Biochemist: The target is ATP-dependent helicase/nuclease subunit A from Pseudomonadota, possibly a single domain of it: MTGALPGPSSVAINGRIDRLVVTPDRVLVIDYKTNRPAPDALDRVDPAYVLQAAVYVAVLKRLYPDRPVEAALVWTDGPKLMPIPQAMLDAALANS

The starting binder is a nanobody: QVQLQESGGGLVQPGGSLRLSCAASGLTISDYIFGWFRQAPGKEREFVAMIIPGSGDTDYADSVKGRFTISRDNGKNTVYLQMDSLKPEDTAVYYCAAFDISPVGTTVGPIEASWGQGTQVTVSS

Folding the sequences together gives this model.
């Protein structure tokens, strides 16, 4: 999918190397958003944010085929950590 | 019982430096996202810095990039905020916050942070 990559603890996506948790158990994509008010529930999250996460997860699954790749948003309003279920990521890609 | 204890705040002149500490108990910091937040009087709480578990990748609010550095020492179970080139605008109560990432993948709905009590930083000439 992408060209050359840094080591397992970091991944260059669109030229950036941040917002990844890489452990033996999983890869987690984290993105934080400054929206106020932060959404209360997943169905109120801007679909563009879900699609962005879905694209990152799809790319990272090719790079880390040996473990789950998951996504979450961190809302600075709260703050709160909001996991994005795989089904929602899949739906976002199917509808794009 | 998760507890976060901030320390290292104080009074400093513009251009000075401080290092804040967030000592954690009841959790292992390598399993958590840590952030620093701050709140000045009459203002809303704002994000300052974040460090993720594992790789230790970091992110910063634009207002502090190049001046502040978040780090951790897993052996001391402590997260730090090194604050250099301090400005009067940095005056605030600084809070440490931690998010458990282990429920991601199994939990639906938001996960709230655990918070410290805060430490006052005052930058004044």
């Amino acid at each position: 999918m992408t060209g050359a990559l840094p080591g397992p603890s970091s991944v260059a996506i669109n030229g950036r190397i941040d917002r990844l948790v890489v452990t033996p158990d999983r890869v987690l994509v984290i993105d934080y958003k400054t929206n106020r008010p932060a959404p209360d529930a997943l169905d109120r999250v801007d679909p563009a944010y879900v699609l962005q996460a879905a694209v990152y997860v799809a790319v990272l699954k090719r790079l880390y085929p040996d473990r789950p790749v998951e996504a979450a948003l961190v809302w600075t309003d709260g703050p709160k950590l909001m996991p994005i279920p795989q089904a929602m990521l899949d739906a976002a890609l199917a509808n794009s | 019982q998760v507890q976060l204890q901030e320390s290292g705040g104080g009074l400093v002149q513009p251009g000075g430096s401080l290092r804040l500490s967030c000592a954690a108990s009841g959790l292992t910091i390598s399993d958590y996202i840590f952030g620093w937040f701050r709140q000045a009087p009459g203002k809303e709480r704002e994000f300052v810095a974040m460090i993720i578990p594992g790789s230790g990748d970091t992110d910063y609010a634009d207002s502090v990039k190049g001046r502040f550095t978040i780090s951790r020492d897993n052996g001391k179970n402590t997260v730090y905020l090194q604050m250099d080139s301090l400005k009067p605008e940095d005056t605030a109560v600084y809070y440490c916050a931690a998010f458990d990432i282990s429920p991601v993948g199994t939990t639906v709905g938001p996960i709230e942070a655990s918070w410290g009590q805060g430490t006052q930083v005052t930058v004044s000439s």

How does it sit?

Structural biologist: Every structure and binding outcome here is computed, with nothing measured. Numbering runs sequentially along each chain, without an antibody scheme. The binder's CDR3 lies against target L28 and the P79 to P83 stretch, making backbone hydrogen bonds to R26 and L81. CDR1 touches target I30, and CDR2 covers Y32 and R19 to V21. Framework E44 forms a salt bridge with target R36.

Biochemist: Take that as the incumbent. I claim the P53->M + D100->W mutant binds better. Agree or disagree?

Structural biologist: Disagree; it is predicted to bind far worse. Binder P53 rests against target V21 and D100 grazes target L81, but the mutant cannot be placed reliably. Neither mutation can be blamed separately.

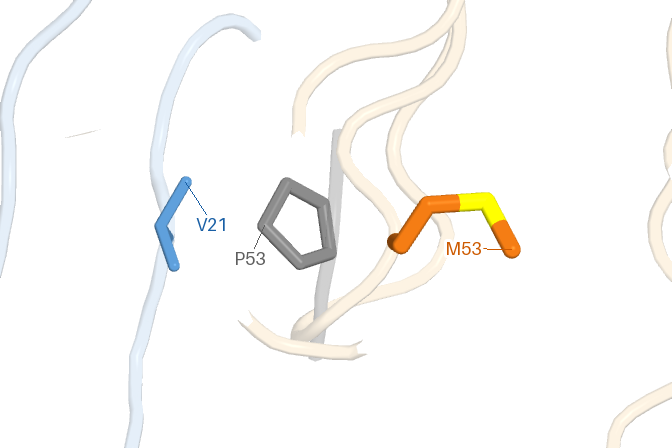
P53->M near target V21, with the mutant overlaid on the earlier pose, the old side chain gray, the new one orange and the target blue. Dashes in these pictures mark polar contacts in a single prediction; the description keeps to bonds found in a majority of the models.

Biochemist: How does F99->T alter the interaction?

Structural biologist: The predicted interaction is greatly diminished. The binder's ring lies against target P79, K80 and L81, and with threonine no convincing arrangement emerges. The starting design, at least, seems to depend on that coverage.

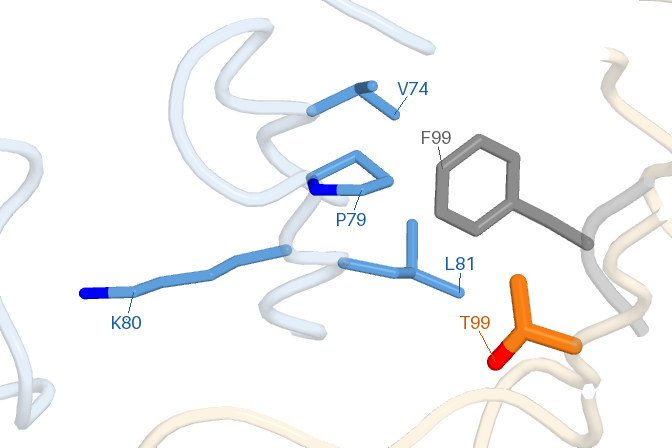
F99->T beside target V74, P79, K80 and L81.

Biochemist: Relative to the incumbent, is E112->M tighter or looser?

Structural biologist: Looser, by prediction. Binder E112 has no lasting contact, and methionine only brushes target P79 and K80. Meanwhile binder P110 loses its contact with K80, which may account for the cost.

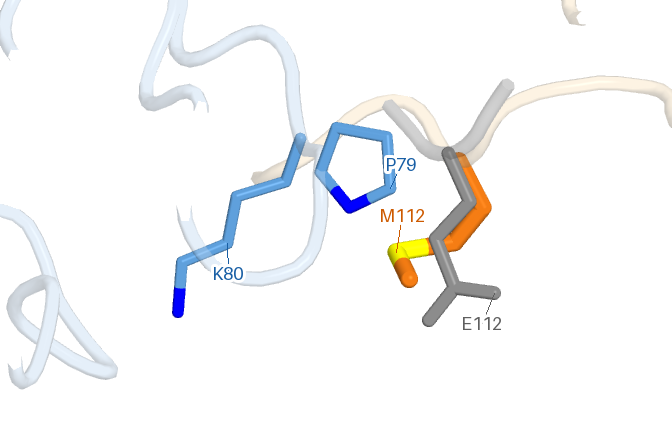
E112->M with target P79 and K80.

Biochemist: How would D59->I change engagement with the target?

Structural biologist: It strengthens predicted engagement, making this mutant the incumbent. Both side chains at this CDR2 position contact target Y32, but a hydrophobic one probably suits the aromatic ring better than a carboxylate. Binder I33 also gains contact with target L81, and binder I52 with target I30.

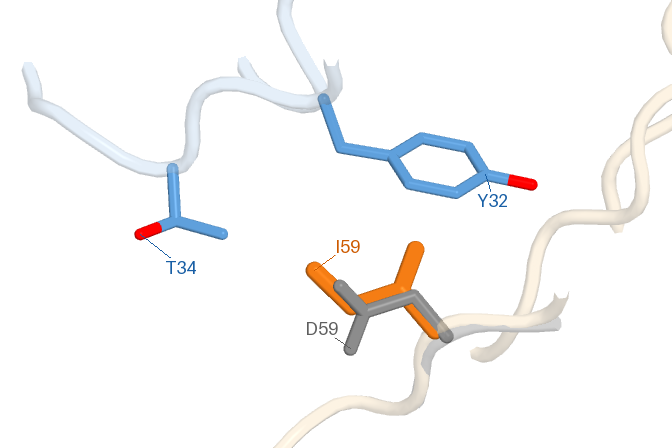
D59->I near target Y32 and T34, with the old binder overlaid on the new pose.

Biochemist: Hypothetically, would F99->R make binding worse or better?

Structural biologist: Far worse, in the model. Phenylalanine's contacts with target P79, K80 and L81 give way to an uncertain placement. A positive charge plausibly sits poorly on this largely nonpolar patch beside a lysine.

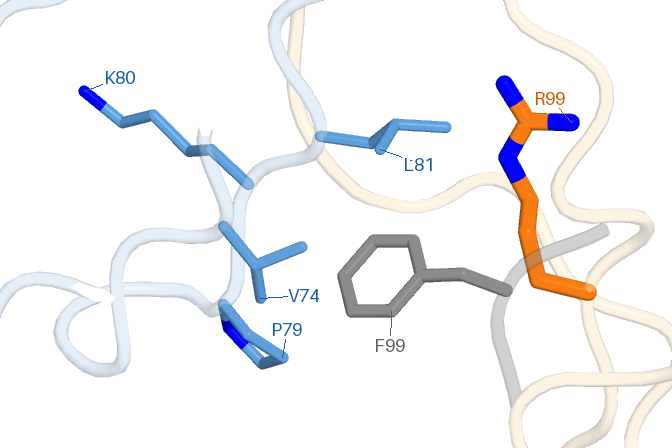
F99->R alongside target V74, P79, K80 and L81.

Biochemist: Suppose I say I29->F beats the incumbent. Do you agree?

Structural biologist: I agree; it is predicted to bind better and is carried forward. Neither residue at this CDR1 position steadily touches the target, and binder I33 loses target L81, so the contacts don't explain the gain.

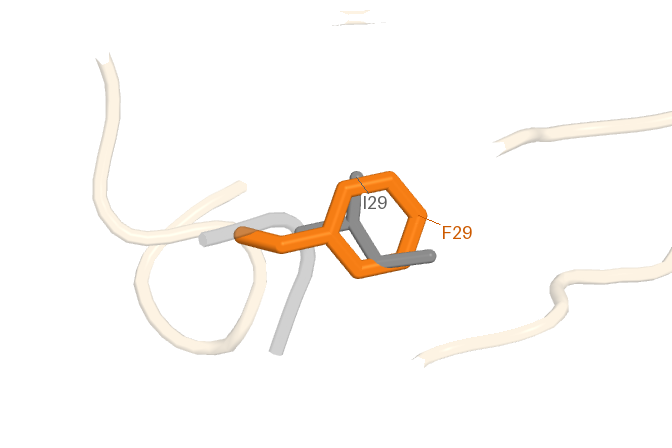
I29->F, with no target residue close enough to draw.

Biochemist: What does F99->T + P103->G do to the interaction?

Structural biologist: The modelled interaction is enhanced, and both mutations join the incumbent. T99 keeps only target L81, while binder position 103 has no stable contact before or after. Binder I33, F37 and I101 pick up target V74, G78 and I30, respectively. Binder R45 loses its hydrogen bond to target G78, and binder P53 leaves target V21.

Glycine may let CDR3 settle differently, accommodating the threonine that fares badly in the starting design. But I59 and F29 are now in the binder too, so glycine cannot take the credit alone.

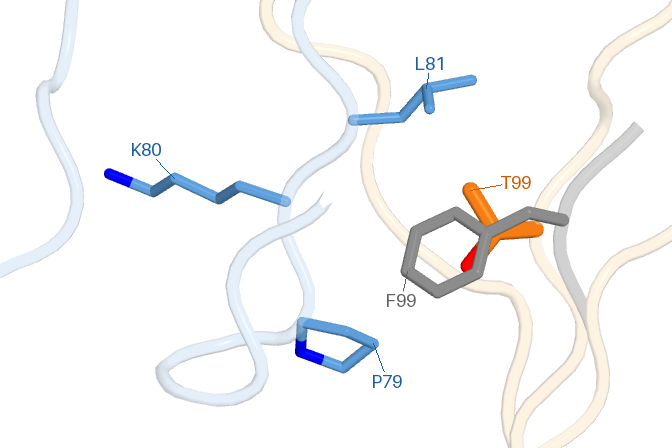
F99->T with target P79, K80 and L81.

Biochemist: Is V104->Y + G105->H tighter or looser than this incumbent?

Structural biologist: Much looser, as computed. Binder V104 nestles against target L28, A72 and P83, with a backbone hydrogen bond to R26, and binder G105 skims target E70. The mutant finds no dependable fit, perhaps because either larger residue crowds the site.

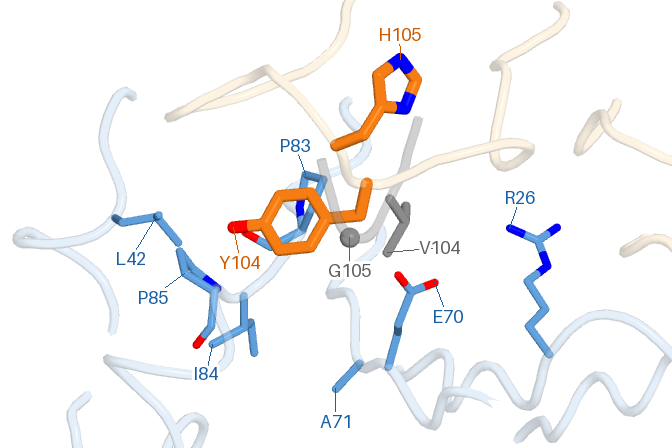
V104->Y + G105->H among target R26, L42, E70, A71, P83, I84 and P85.

Biochemist: How would I101->L affect engagement?

Structural biologist: It weakens modelled engagement. In CDR3, I101 touches target V21, L28, I30 and L81, with a backbone hydrogen bond to R26. Leucine retains all but V21, while binder I52 loses target I30 and binder P110 loses target D40. The side chains are isomers, so branching appears to matter.

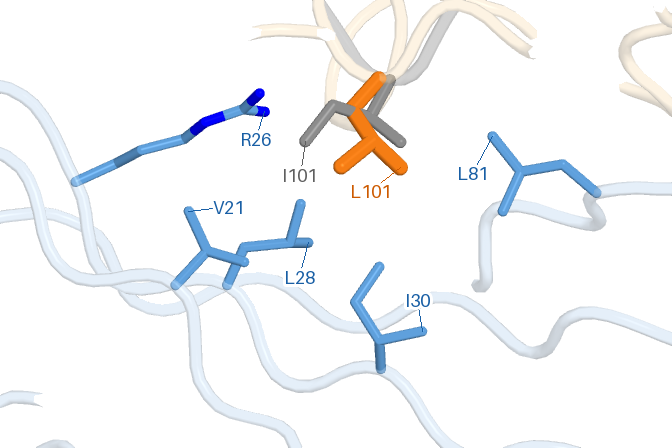
I101->L amid target V21, R26, L28, I30 and L81.

Biochemist: Would S102->K make it a worse or a better binder?

Structural biologist: Much worse, the prediction says. Either residue at this CDR3 position only grazes target R26, but binder I101 loses target L81 and binder P110 loses target D40. Lysine near arginine might displace the loop through charge repulsion.

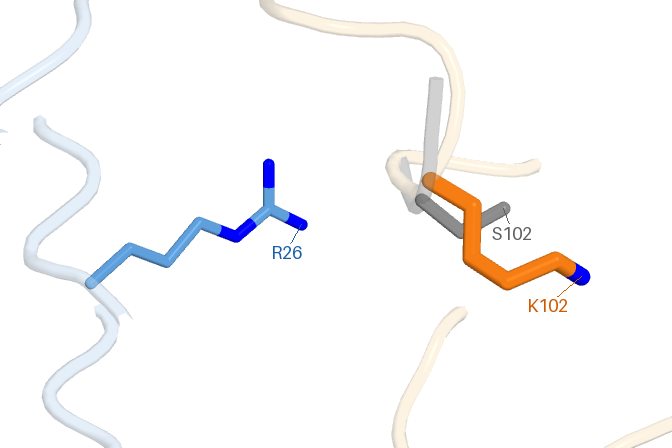
S102->K beside target R26.

Biochemist: My claim is that T58->E improves on the incumbent. Agree or disagree?

Structural biologist: Disagree; it is expected to bind worse. Binder T58 lightly touches target Y32, whereas glutamate makes no persistent contact. Binder M50 and I52 both lose packing against Y32, and M50 also loses target P79, suggesting that CDR2 shifts.

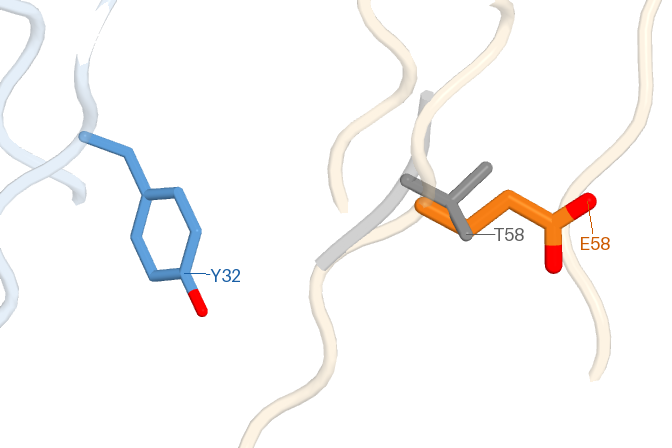
T58->E near target Y32.

Biochemist: Tell me how I101->Y alters the interaction.

Structural biologist: It is sharply diminished in the prediction. Of isoleucine's target partners, tyrosine keeps only L28, forfeiting even the R26 hydrogen bond. Binder I33 loses target V74, and binder D57 loses its backbone hydrogen bond to target Y32, though also its unfavorable closeness to target D18. The ring is probably too bulky here.

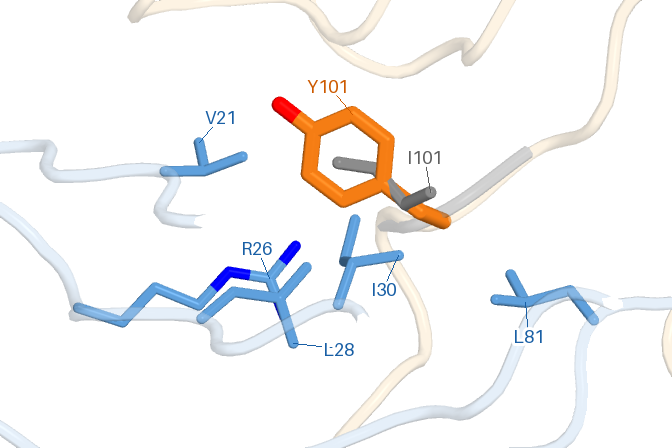
I101->Y with target V21, R26, L28, I30 and L81.

Biochemist: Against the incumbent, is I51->M tighter or looser?

Structural biologist: Neither; predicted affinity is about equal, and the incumbent stays. Both residues at this CDR2 position make only glancing contact with target Y32, so the swap presumably changes little.

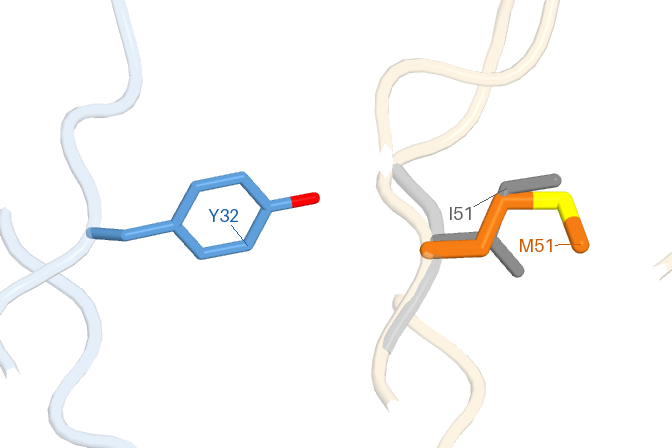
I51->M next to target Y32.

Biochemist: What would V104->F do to engagement?

Structural biologist: It greatly weakens predicted engagement. Valine fits against target L28, A72 and P83, whereas phenylalanine leaves the binder without a credible docking position. Like the tyrosine-containing mutant, this suggests too little room for a ring.

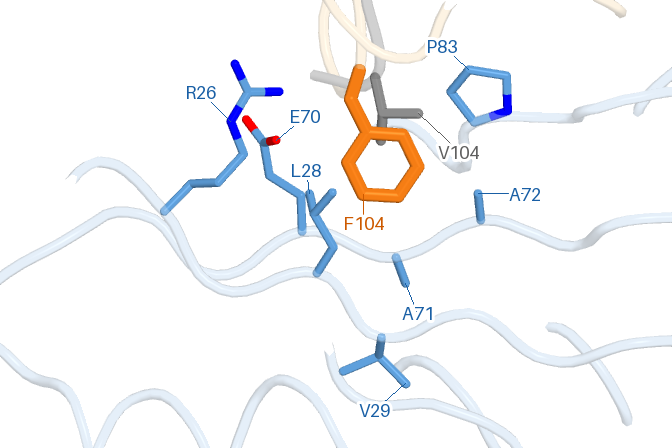
V104->F among target R26, L28, V29, E70, A71, A72 and P83.

Biochemist: Would binding be worse or better with I101->K?

Structural biologist: Far worse, as modelled. No trustworthy complex emerges. Lysine would put a charge where isoleucine meets target V21, L28, I30 and L81, and burying it among those hydrophobic residues is likely costly.

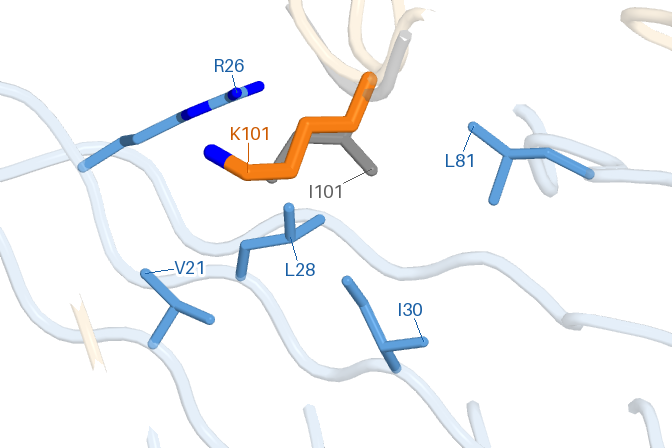
I101->K alongside target V21, R26, L28, I30 and L81.

Biochemist: Say I claim I33->L binds better than the incumbent. Do you agree?

Structural biologist: I disagree; its computed binding is far worse. In CDR1, I33 touches target I30 and V74, while leucine reaches only V74. Backbone hydrogen bonds from binder D57 to target Y32 and binder V104 to target R26 disappear, as does binder P110's contact with target D40. A small change of shape seems to spread across the interface.

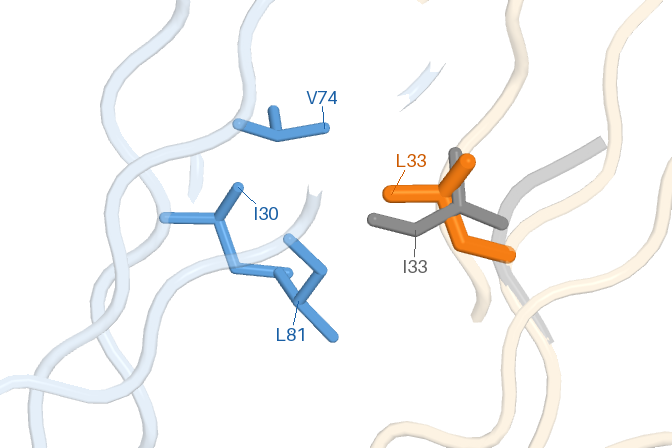
I33->L with target I30, V74 and L81.

Biochemist: Which design comes out best overall?

Structural biologist: The one carrying I29->F + D59->I + F99->T + P103->G. It is predicted to bind far better than the start, with a confidently modelled interface. Its sequence is: QVQLQESGGGLVQPGGSLRLSCAASGLTFSDYIFGWFRQAPGKEREFVAMIIPGSGDTIYADSVKGRFTISRDNGKNTVYLQMDSLKPEDTAVYYCAATDISGVGTTVGPIEASWGQGTQVTVSS

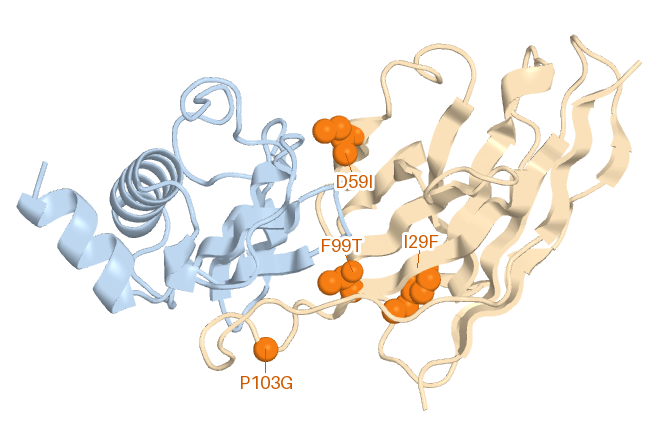
The whole final complex, with the target pale blue, the binder pale orange and the side chains that differ from the start as orange spheres.

Biochemist: So what does this target want from a binder?

Structural biologist: The predictions favor closely fitting, beta-branched hydrophobic side chains against the target's strands: binder I33 on I30 and V74, binder I101 on V21, L28, I30 and L81, and binder V104 on L28, A72 and P83. Beside target Y32, they prefer isoleucine to aspartate at binder position 59. CDR3's backbone hydrogen bonds to target R26 and L81 persist from start to finish, as does binder E44's salt bridge to target R36.

In the binder, they also favor F29, for unclear reasons, and T99 with G103 as a pair in this background. They disfavor aromatic rings at 101 and 104, leucine at 33 and 101, positive charge at 99, 101 and 102, glutamate at 58 and methionine at 112. On this surface, a side chain's shape appears to matter as well as its hydrophobicity.